MraZ is a bacterial transcriptional regulator, and the version targeted here, possibly a single domain, came from a Rhodospirillaceae bacterium. Its site combined a hydrophobic patch of helix and strand residues with charged side chains and neighboring loops.

Target sequence: MASFIGTFTNRIDRKGRVSVPARFRAALAAPPAAGAFNGVVVSPNGGLGAIDACDRQRIEDTIDRLDARDGLTAEEQEAIELVLSDSEELPFDGEGRIILPERLIALAGIEDKAVFVGIGRVFQVWSPERREAWKSEASEGPLGKIGLKDLWSLGAGGAA

Starting minibinder, 63 residues: SRKKELIKEAHRLAFELYKISGGKIQLPFGFFAQAFFEIEDMNEEQLENLIKLYKELIKEVKQ

This is the structural model for those sequences.
């Protein structure tokens, strides 16, 4: 199961080509699985003004759960369907780079640098300016008090 | 079942928090529906703790 941790900044060229951090490529199981998709799935995140990214397995798992329709409200199903329809598969080139579509670059306000942010089972791509602004605002609010121990006590096994 | 009721409440609170924050709070909700499925994999104790956290965050955002 893919795990994405840390923050990395790479330059993006005028064609939208950018190197995905090596640790993130390793988590995506990037090279060379026999015949498997070698790339990343991206989707717009309009609420944050950023780009969401994950491996194909996450998308396939999402589709399987949507088809089963267990535990989802109609509103949740509609939201998932919108995310999937706006998603795009981006292949790695031979050097571990992807080409970000112009519409996602514009959405995220990315110019010459892209910030790759691991948030667990997915990662995000941000402009440096927007990421810094979000971090500053988040650290001053209730999110700024949440640490790994807080999430651990809520999620993993509860009893520990 | 009780687990199904807790899952519904957790999803509802996650979506409310997302909406009142203008999309800035998406834990664990908001990316490719992965958050929704992670909630569904939680046991009842985990769900109760998550619901408590969401309620506290909603209260903080509304201040």

All structures and effects on binding were computed from a prediction model's assessment of the interface, not measured.

## Step 1: Y18T/D41E

Y18T/D41E, in binder helices 1 and 2, left predicted binding about unchanged. Neither this variant nor the start could be placed reliably on the target, so there were no contacts to compare. The start remained the running best.

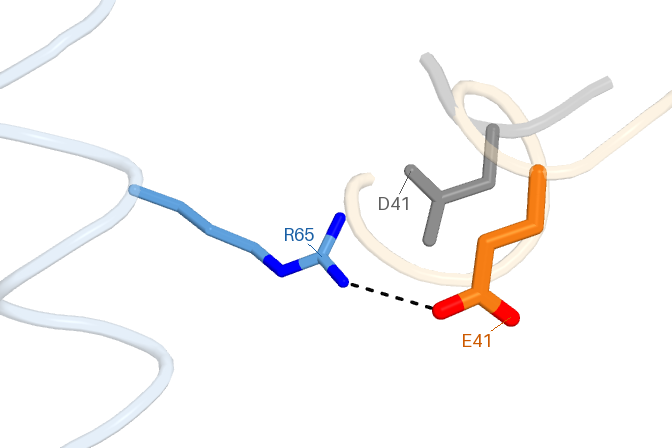
D41E beside target R65, with the old side chain gray, the new one orange and target residues blue. Dashes in these pictures mark polar contacts in a single prediction; the description keeps to bonds found in a majority of the models.

## Step 2: F31Y/F32V/L50F

F31Y/F32V/L50F was about level with the start by the score and was dropped. Reshuffling aromatic bulk in the binder's loop and helices 2 and 3 still gave no dependable binding mode.

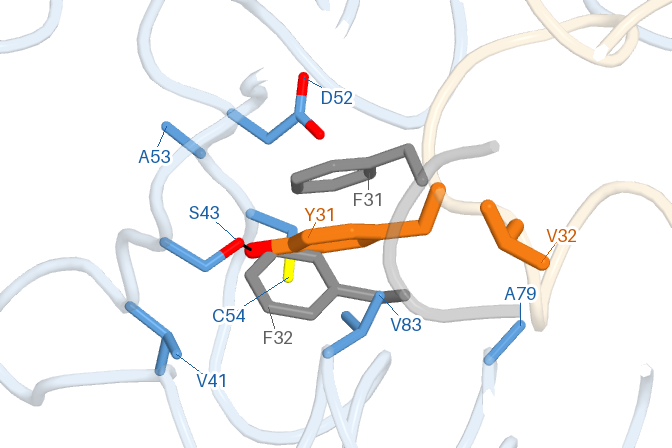
F31Y/F32V with target V41, S43, D52, C54 and V83.

## Step 3: K24R/Q34L/E40T

K24R/Q34L/E40T was computed to be favorable and became the running best. A defined pose emerged, with binder loop residue R24 hydrogen bonding to the backbone of target G47 and L48 and forming a salt bridge with E137. On helix 2, L34 lay against target R58 and T62, and T40 hydrogen bonded to target R65. Arginine's ability to reach several acceptors may have anchored the loop, though no mutation was tested alone.

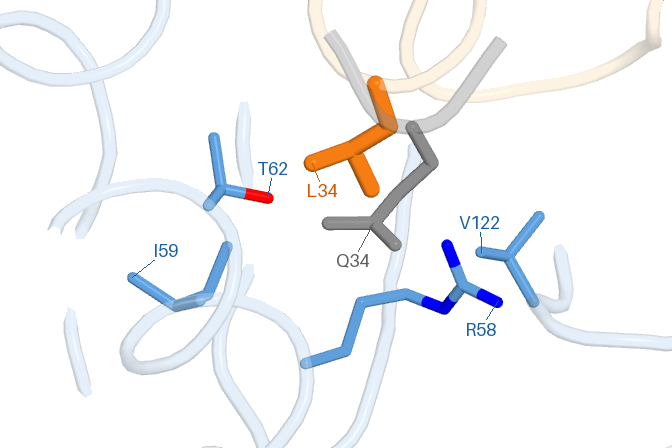
Q34L with target R58, I59, T62 and V122.

## Step 4: F29G/T40E

F29G/T40E was expected to enhance affinity and was kept. Binder loop position 29 only grazed target I119 and V122 as either residue, so losing the ring sacrificed little contact. Restoring E40 turned the hydrogen bond with target R65 into a salt bridge. Either charge pairing or a more flexible loop could have helped.

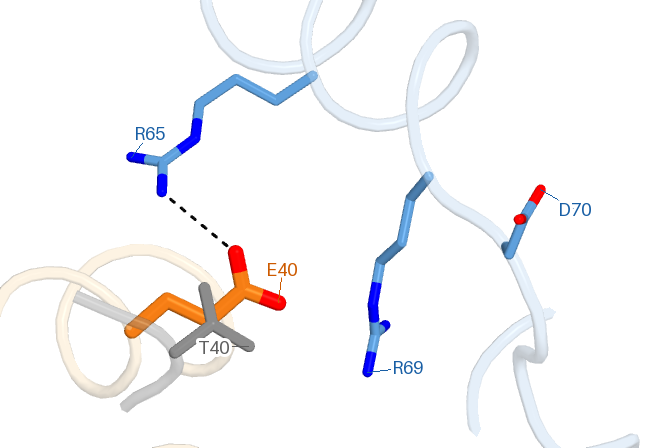
T40E with target R65, R69 and D70.

## Step 5: R24W/E38D/E56I

R24W/E38D/E56I was a far poorer predicted binder and was discarded. Its placement became uncertain. Tryptophan could not replace the salt bridge from R24 to target E137, and the shorter D38 may have fallen short of target R58. Any benefit from removing E56's negative charge near target D150 was apparently outweighed.

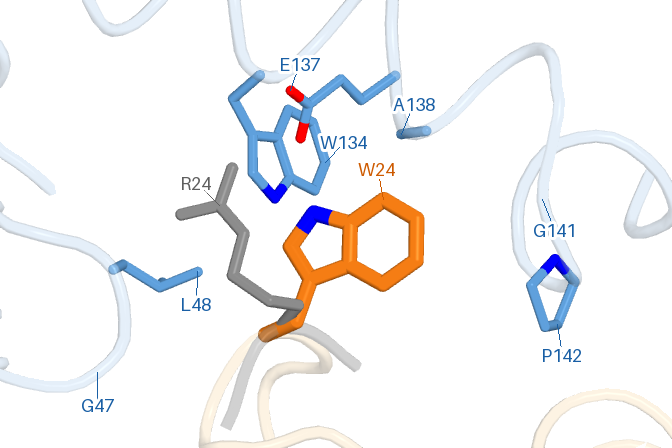
R24W with target G47, L48, W134 and E137.

## Step 6: L53I/E56R

L53I/E56R, on helix 3, was superior by the score and was carried forward. I53 kept leucine's contacts with target D150 and L154. Where E56 had faced the like charge of target D150, R56 formed a salt bridge and also rested on target I146, making the charge reversal the likelier contributor. Binder I25 and E40 gained contacts with target L143 and R69, respectively.

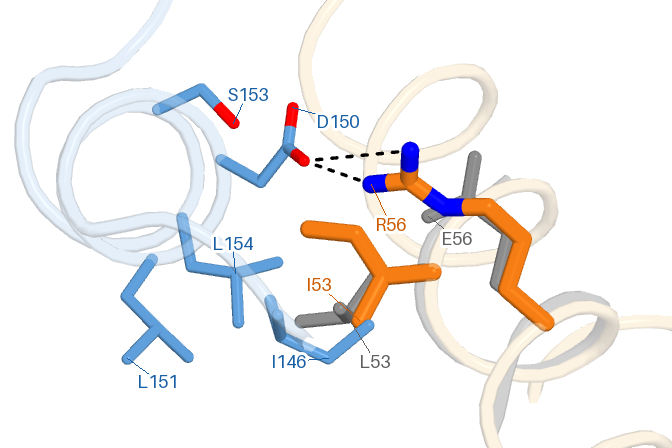
L53I/E56R with target I146, D150 and L154.

## Step 7: G30L/F37L/I53M

G30L/F37L/I53M was computed to be highly unfavorable and was rejected. No reliable pose remained. Binder loop residue G30 had brushed target D52, I119, V122 and Q124, perhaps leaving no room for leucine. The other mutations may have disturbed the packing of F37 against target T62, R65 and I80, or of I53 against target D150 and L154.

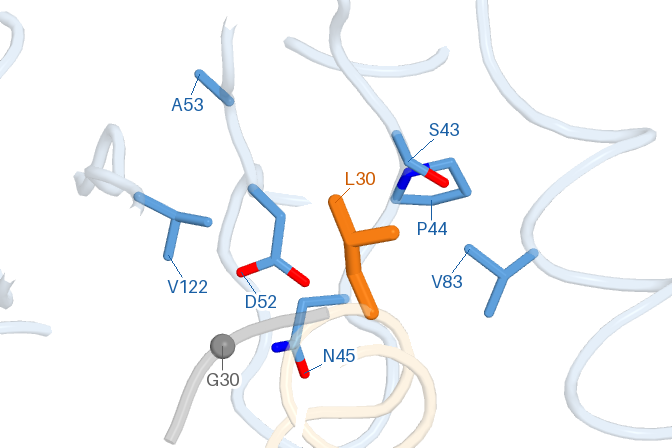
G30L laid onto the earlier design's pose, with target S43, N45, D52 and V122.

## Step 8: R24K/L50E

R24K/L50E was expected to reduce affinity sharply and was not kept. The binder lost its defined position. Lysine preserved the charge but lacked arginine's spread of donors for the target G47 and L48 backbone, while E50 put an acid where helix 3 had met hydrophobic target L154. Either could have been responsible.

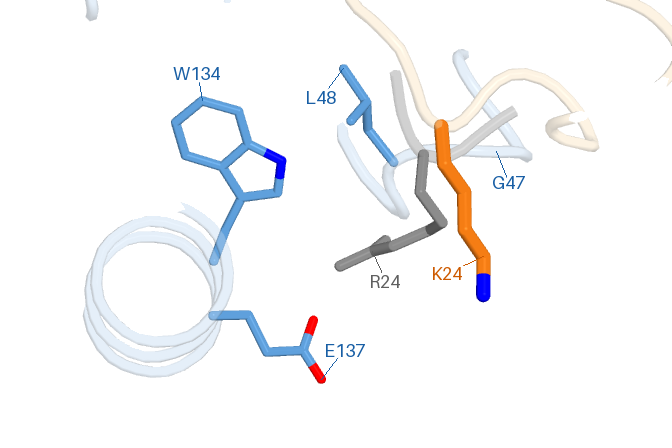
R24K with target G47, L48, W134 and E137.

## Step 9: F15A/D41E

F15A/D41E was expected to be a weaker binder, so the running best stood. On helix 1, F15 had leaned on target E75, whereas A15 made no lasting contact. The salt bridge from binder K19 to E75 also disappeared, as did packing of binder L27 and E40 against target L154 and R69. E41 retained the salt bridge with target R65, suggesting that the missing ring mattered more.

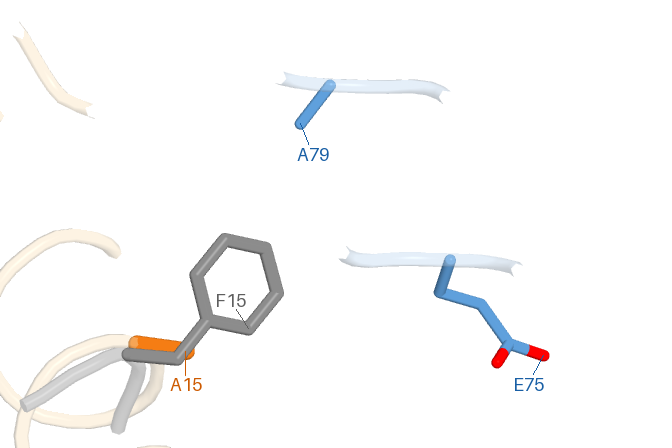
F15A with target E75 and A79.

## Step 10: G23S/E60F

G23S/E60F was far inferior by the score and was set aside. The model could no longer settle on a pose. Phenylalanine removed the helix 3 charge that had paired with target K145, and serine may have constrained the binder loop where G23 skimmed target G47 and L48.

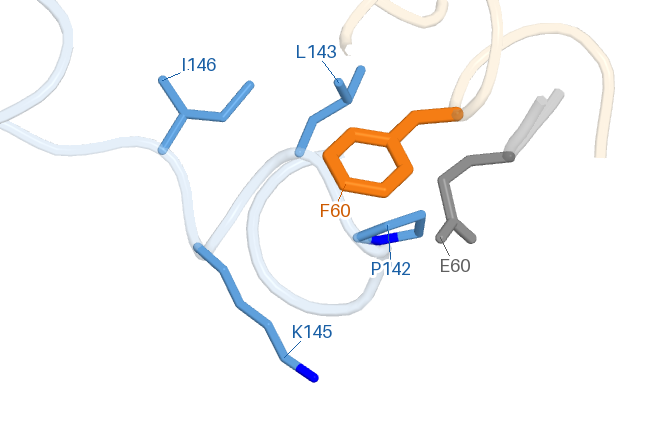
E60F with target P142, L143, K145 and I146.

## Step 11: A33I

A33I gave a better predicted binder and the new running best. On helix 2, alanine had contacted target I80 and V83, and isoleucine reached T62 as well. Binder F31 gained target V41 and V42, and binder F32 gained target I80. Fuller hydrophobic packing apparently outweighed the loss of binder L27's contact with target L154 and of E40's interactions with target R65 and R69.

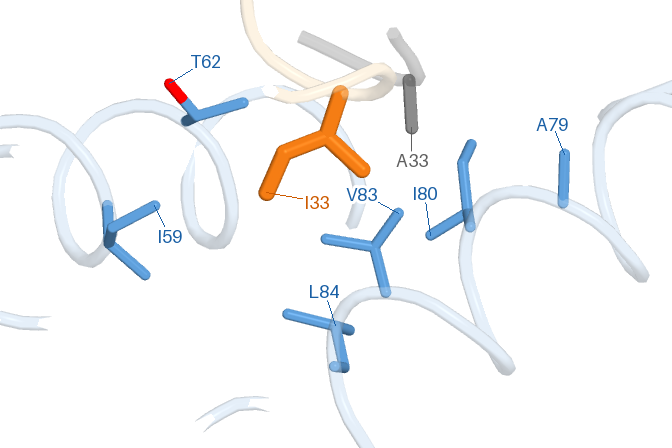
A33I with target I59, T62, I80 and V83.

## Step 12: R24K/G29F/I33A

R24K/G29F/I33A was computed to be strongly unfavorable and was dropped. K24 lost arginine's hydrogen bonds to target G47, L48 and W134 and its salt bridge with E137, while A33 retained only target I80. Binder F15, I25 and F31 also shed contacts. F29 now met target I119 and L143, and binder E40 regained target R65, but these gains evidently did not compensate.

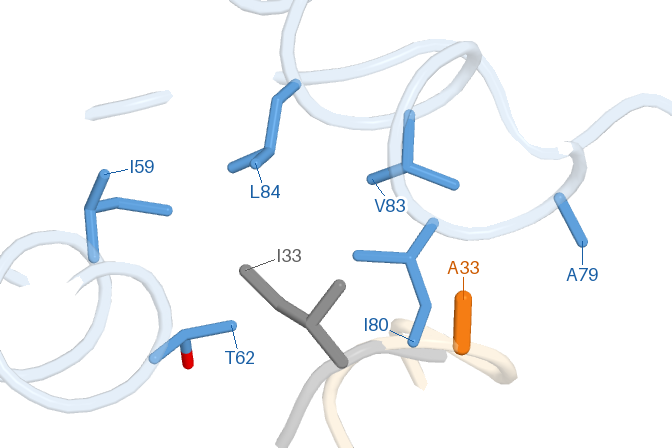
I33A with target I59, T62, I80 and V83.

## Step 13: E60K

E60K was expected to be a much weaker binder and was rejected. E60 had rested against target P142 and K145, forming a salt bridge with the latter. Reversing its charge was enough to leave the pose uncertain, probably because attraction became repulsion.

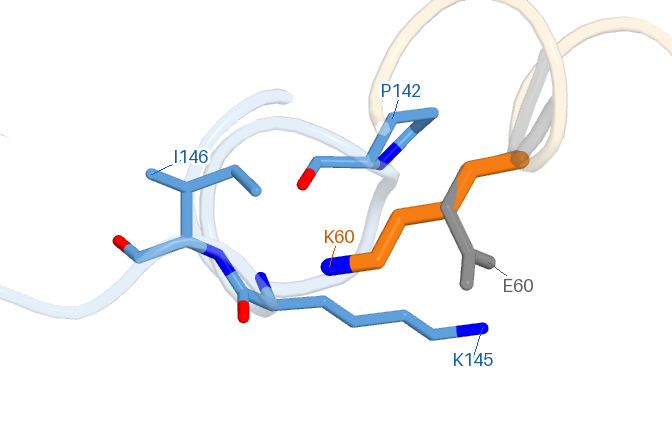
E60K laid onto the earlier design's pose, with target P142, K145 and I146.

## Step 14: L34V/F37M

L34V/F37M, on helix 2, was expected to enhance affinity and was adopted. V34 kept target R58 but traded C54 and T62 for R121 and V122. M37 held target T62, R65 and L66 while releasing R69. Binder I33 and F36 gained target L66, and binder F32 gained target V83, although F31 lost target V42. The slimmer side chains may together have let the helix seat better.

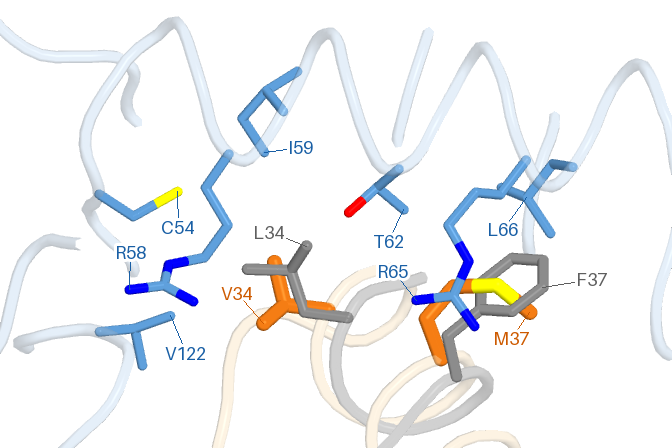
L34V/F37M with target R58, T62, R65, L66 and V122.

## Step 15: R24Y/L27V

R24Y/L27V produced a much poorer predicted binder and was discarded. It had no trustworthy placement. Binder L27 had lacked a stable target contact, so losing R24's polar network was the likelier cause, though valine could also have altered the loop's shape.

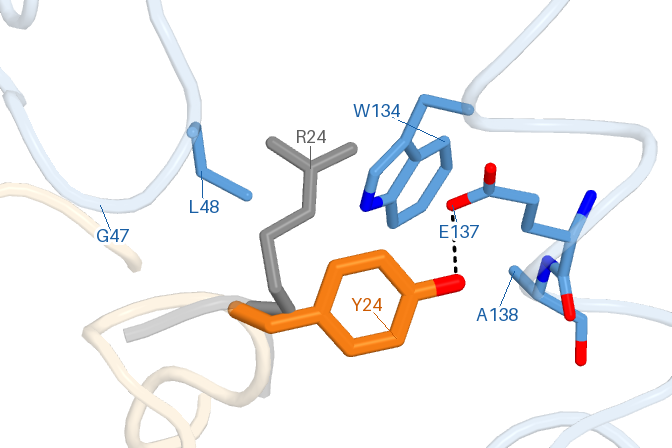
R24Y with target G47, L48, W134 and E137.

## Step 16: R24K/F31Y/I33P

R24K/F31Y/I33P was greatly inferior by the score and was not retained. K24 again lost arginine's polar bonds. Binder F31 had nestled among target V41, S43, D52, A53, C54, I59, V83 and V122, but Y31 merely grazed V83, perhaps because its hydroxyl was costly to bury. P33 kept target V83 and gained L84 but lost I59, T62, L66 and I80, and may have distorted helix 2. These effects could not be separated.

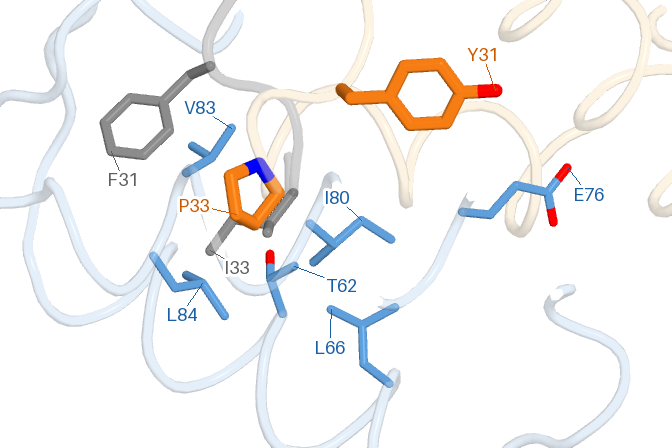
F31Y/I33P, with the old binder laid onto the new pose, beside target T62, L66, I80, V83 and L84.

## The overall best

The step 14 design was the best, a far better predicted binder than the start, with a confidently modelled interface. It carried K24R/F29G/A33I/Q34V/F37M/L53I/E56R.

Final sequence: SRKKELIKEAHRLAFELYKISGGRIQLPGGFFIVAFMEIEDMNEEQLENLIKIYKRLIKEVKQ

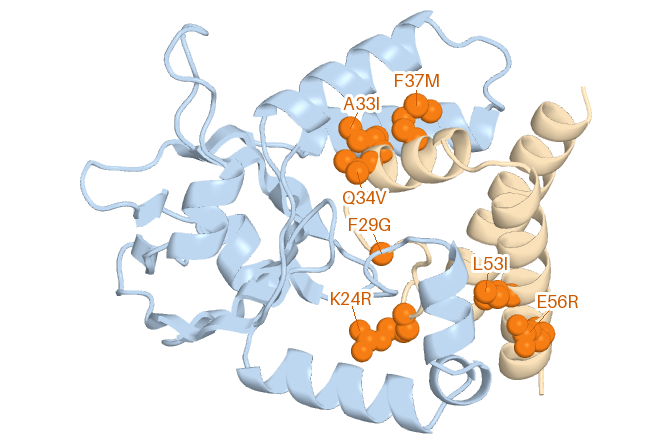
The final complex, with the target pale blue, the binder pale orange and side chains that differ from the start as orange spheres.

The predictions favored a hydrophobic center, with binder F31 against the target strands and F32, I33, V34, F36 and M37 covering the surface around target T62, L66, I80, V83 and V122. Isoleucine over alanine at position 33 was the one isolated gain. Binder F15, L50 and I53 added peripheral packing.

Around that center, they favored complementary charges: binder R24 for target E137 and the G47/L48 backbone, R56 for target D150, E60 for target K145, K19 for target E75, and acids at 38, 40 and 41 for the target's arginines. Lysine at binder position 60 was the clearest thing to avoid. Replacing R24, enlarging G23 or G30, trimming F15, charging position 50 and placing proline at 33 also appeared in disfavored designs, though only alongside other mutations.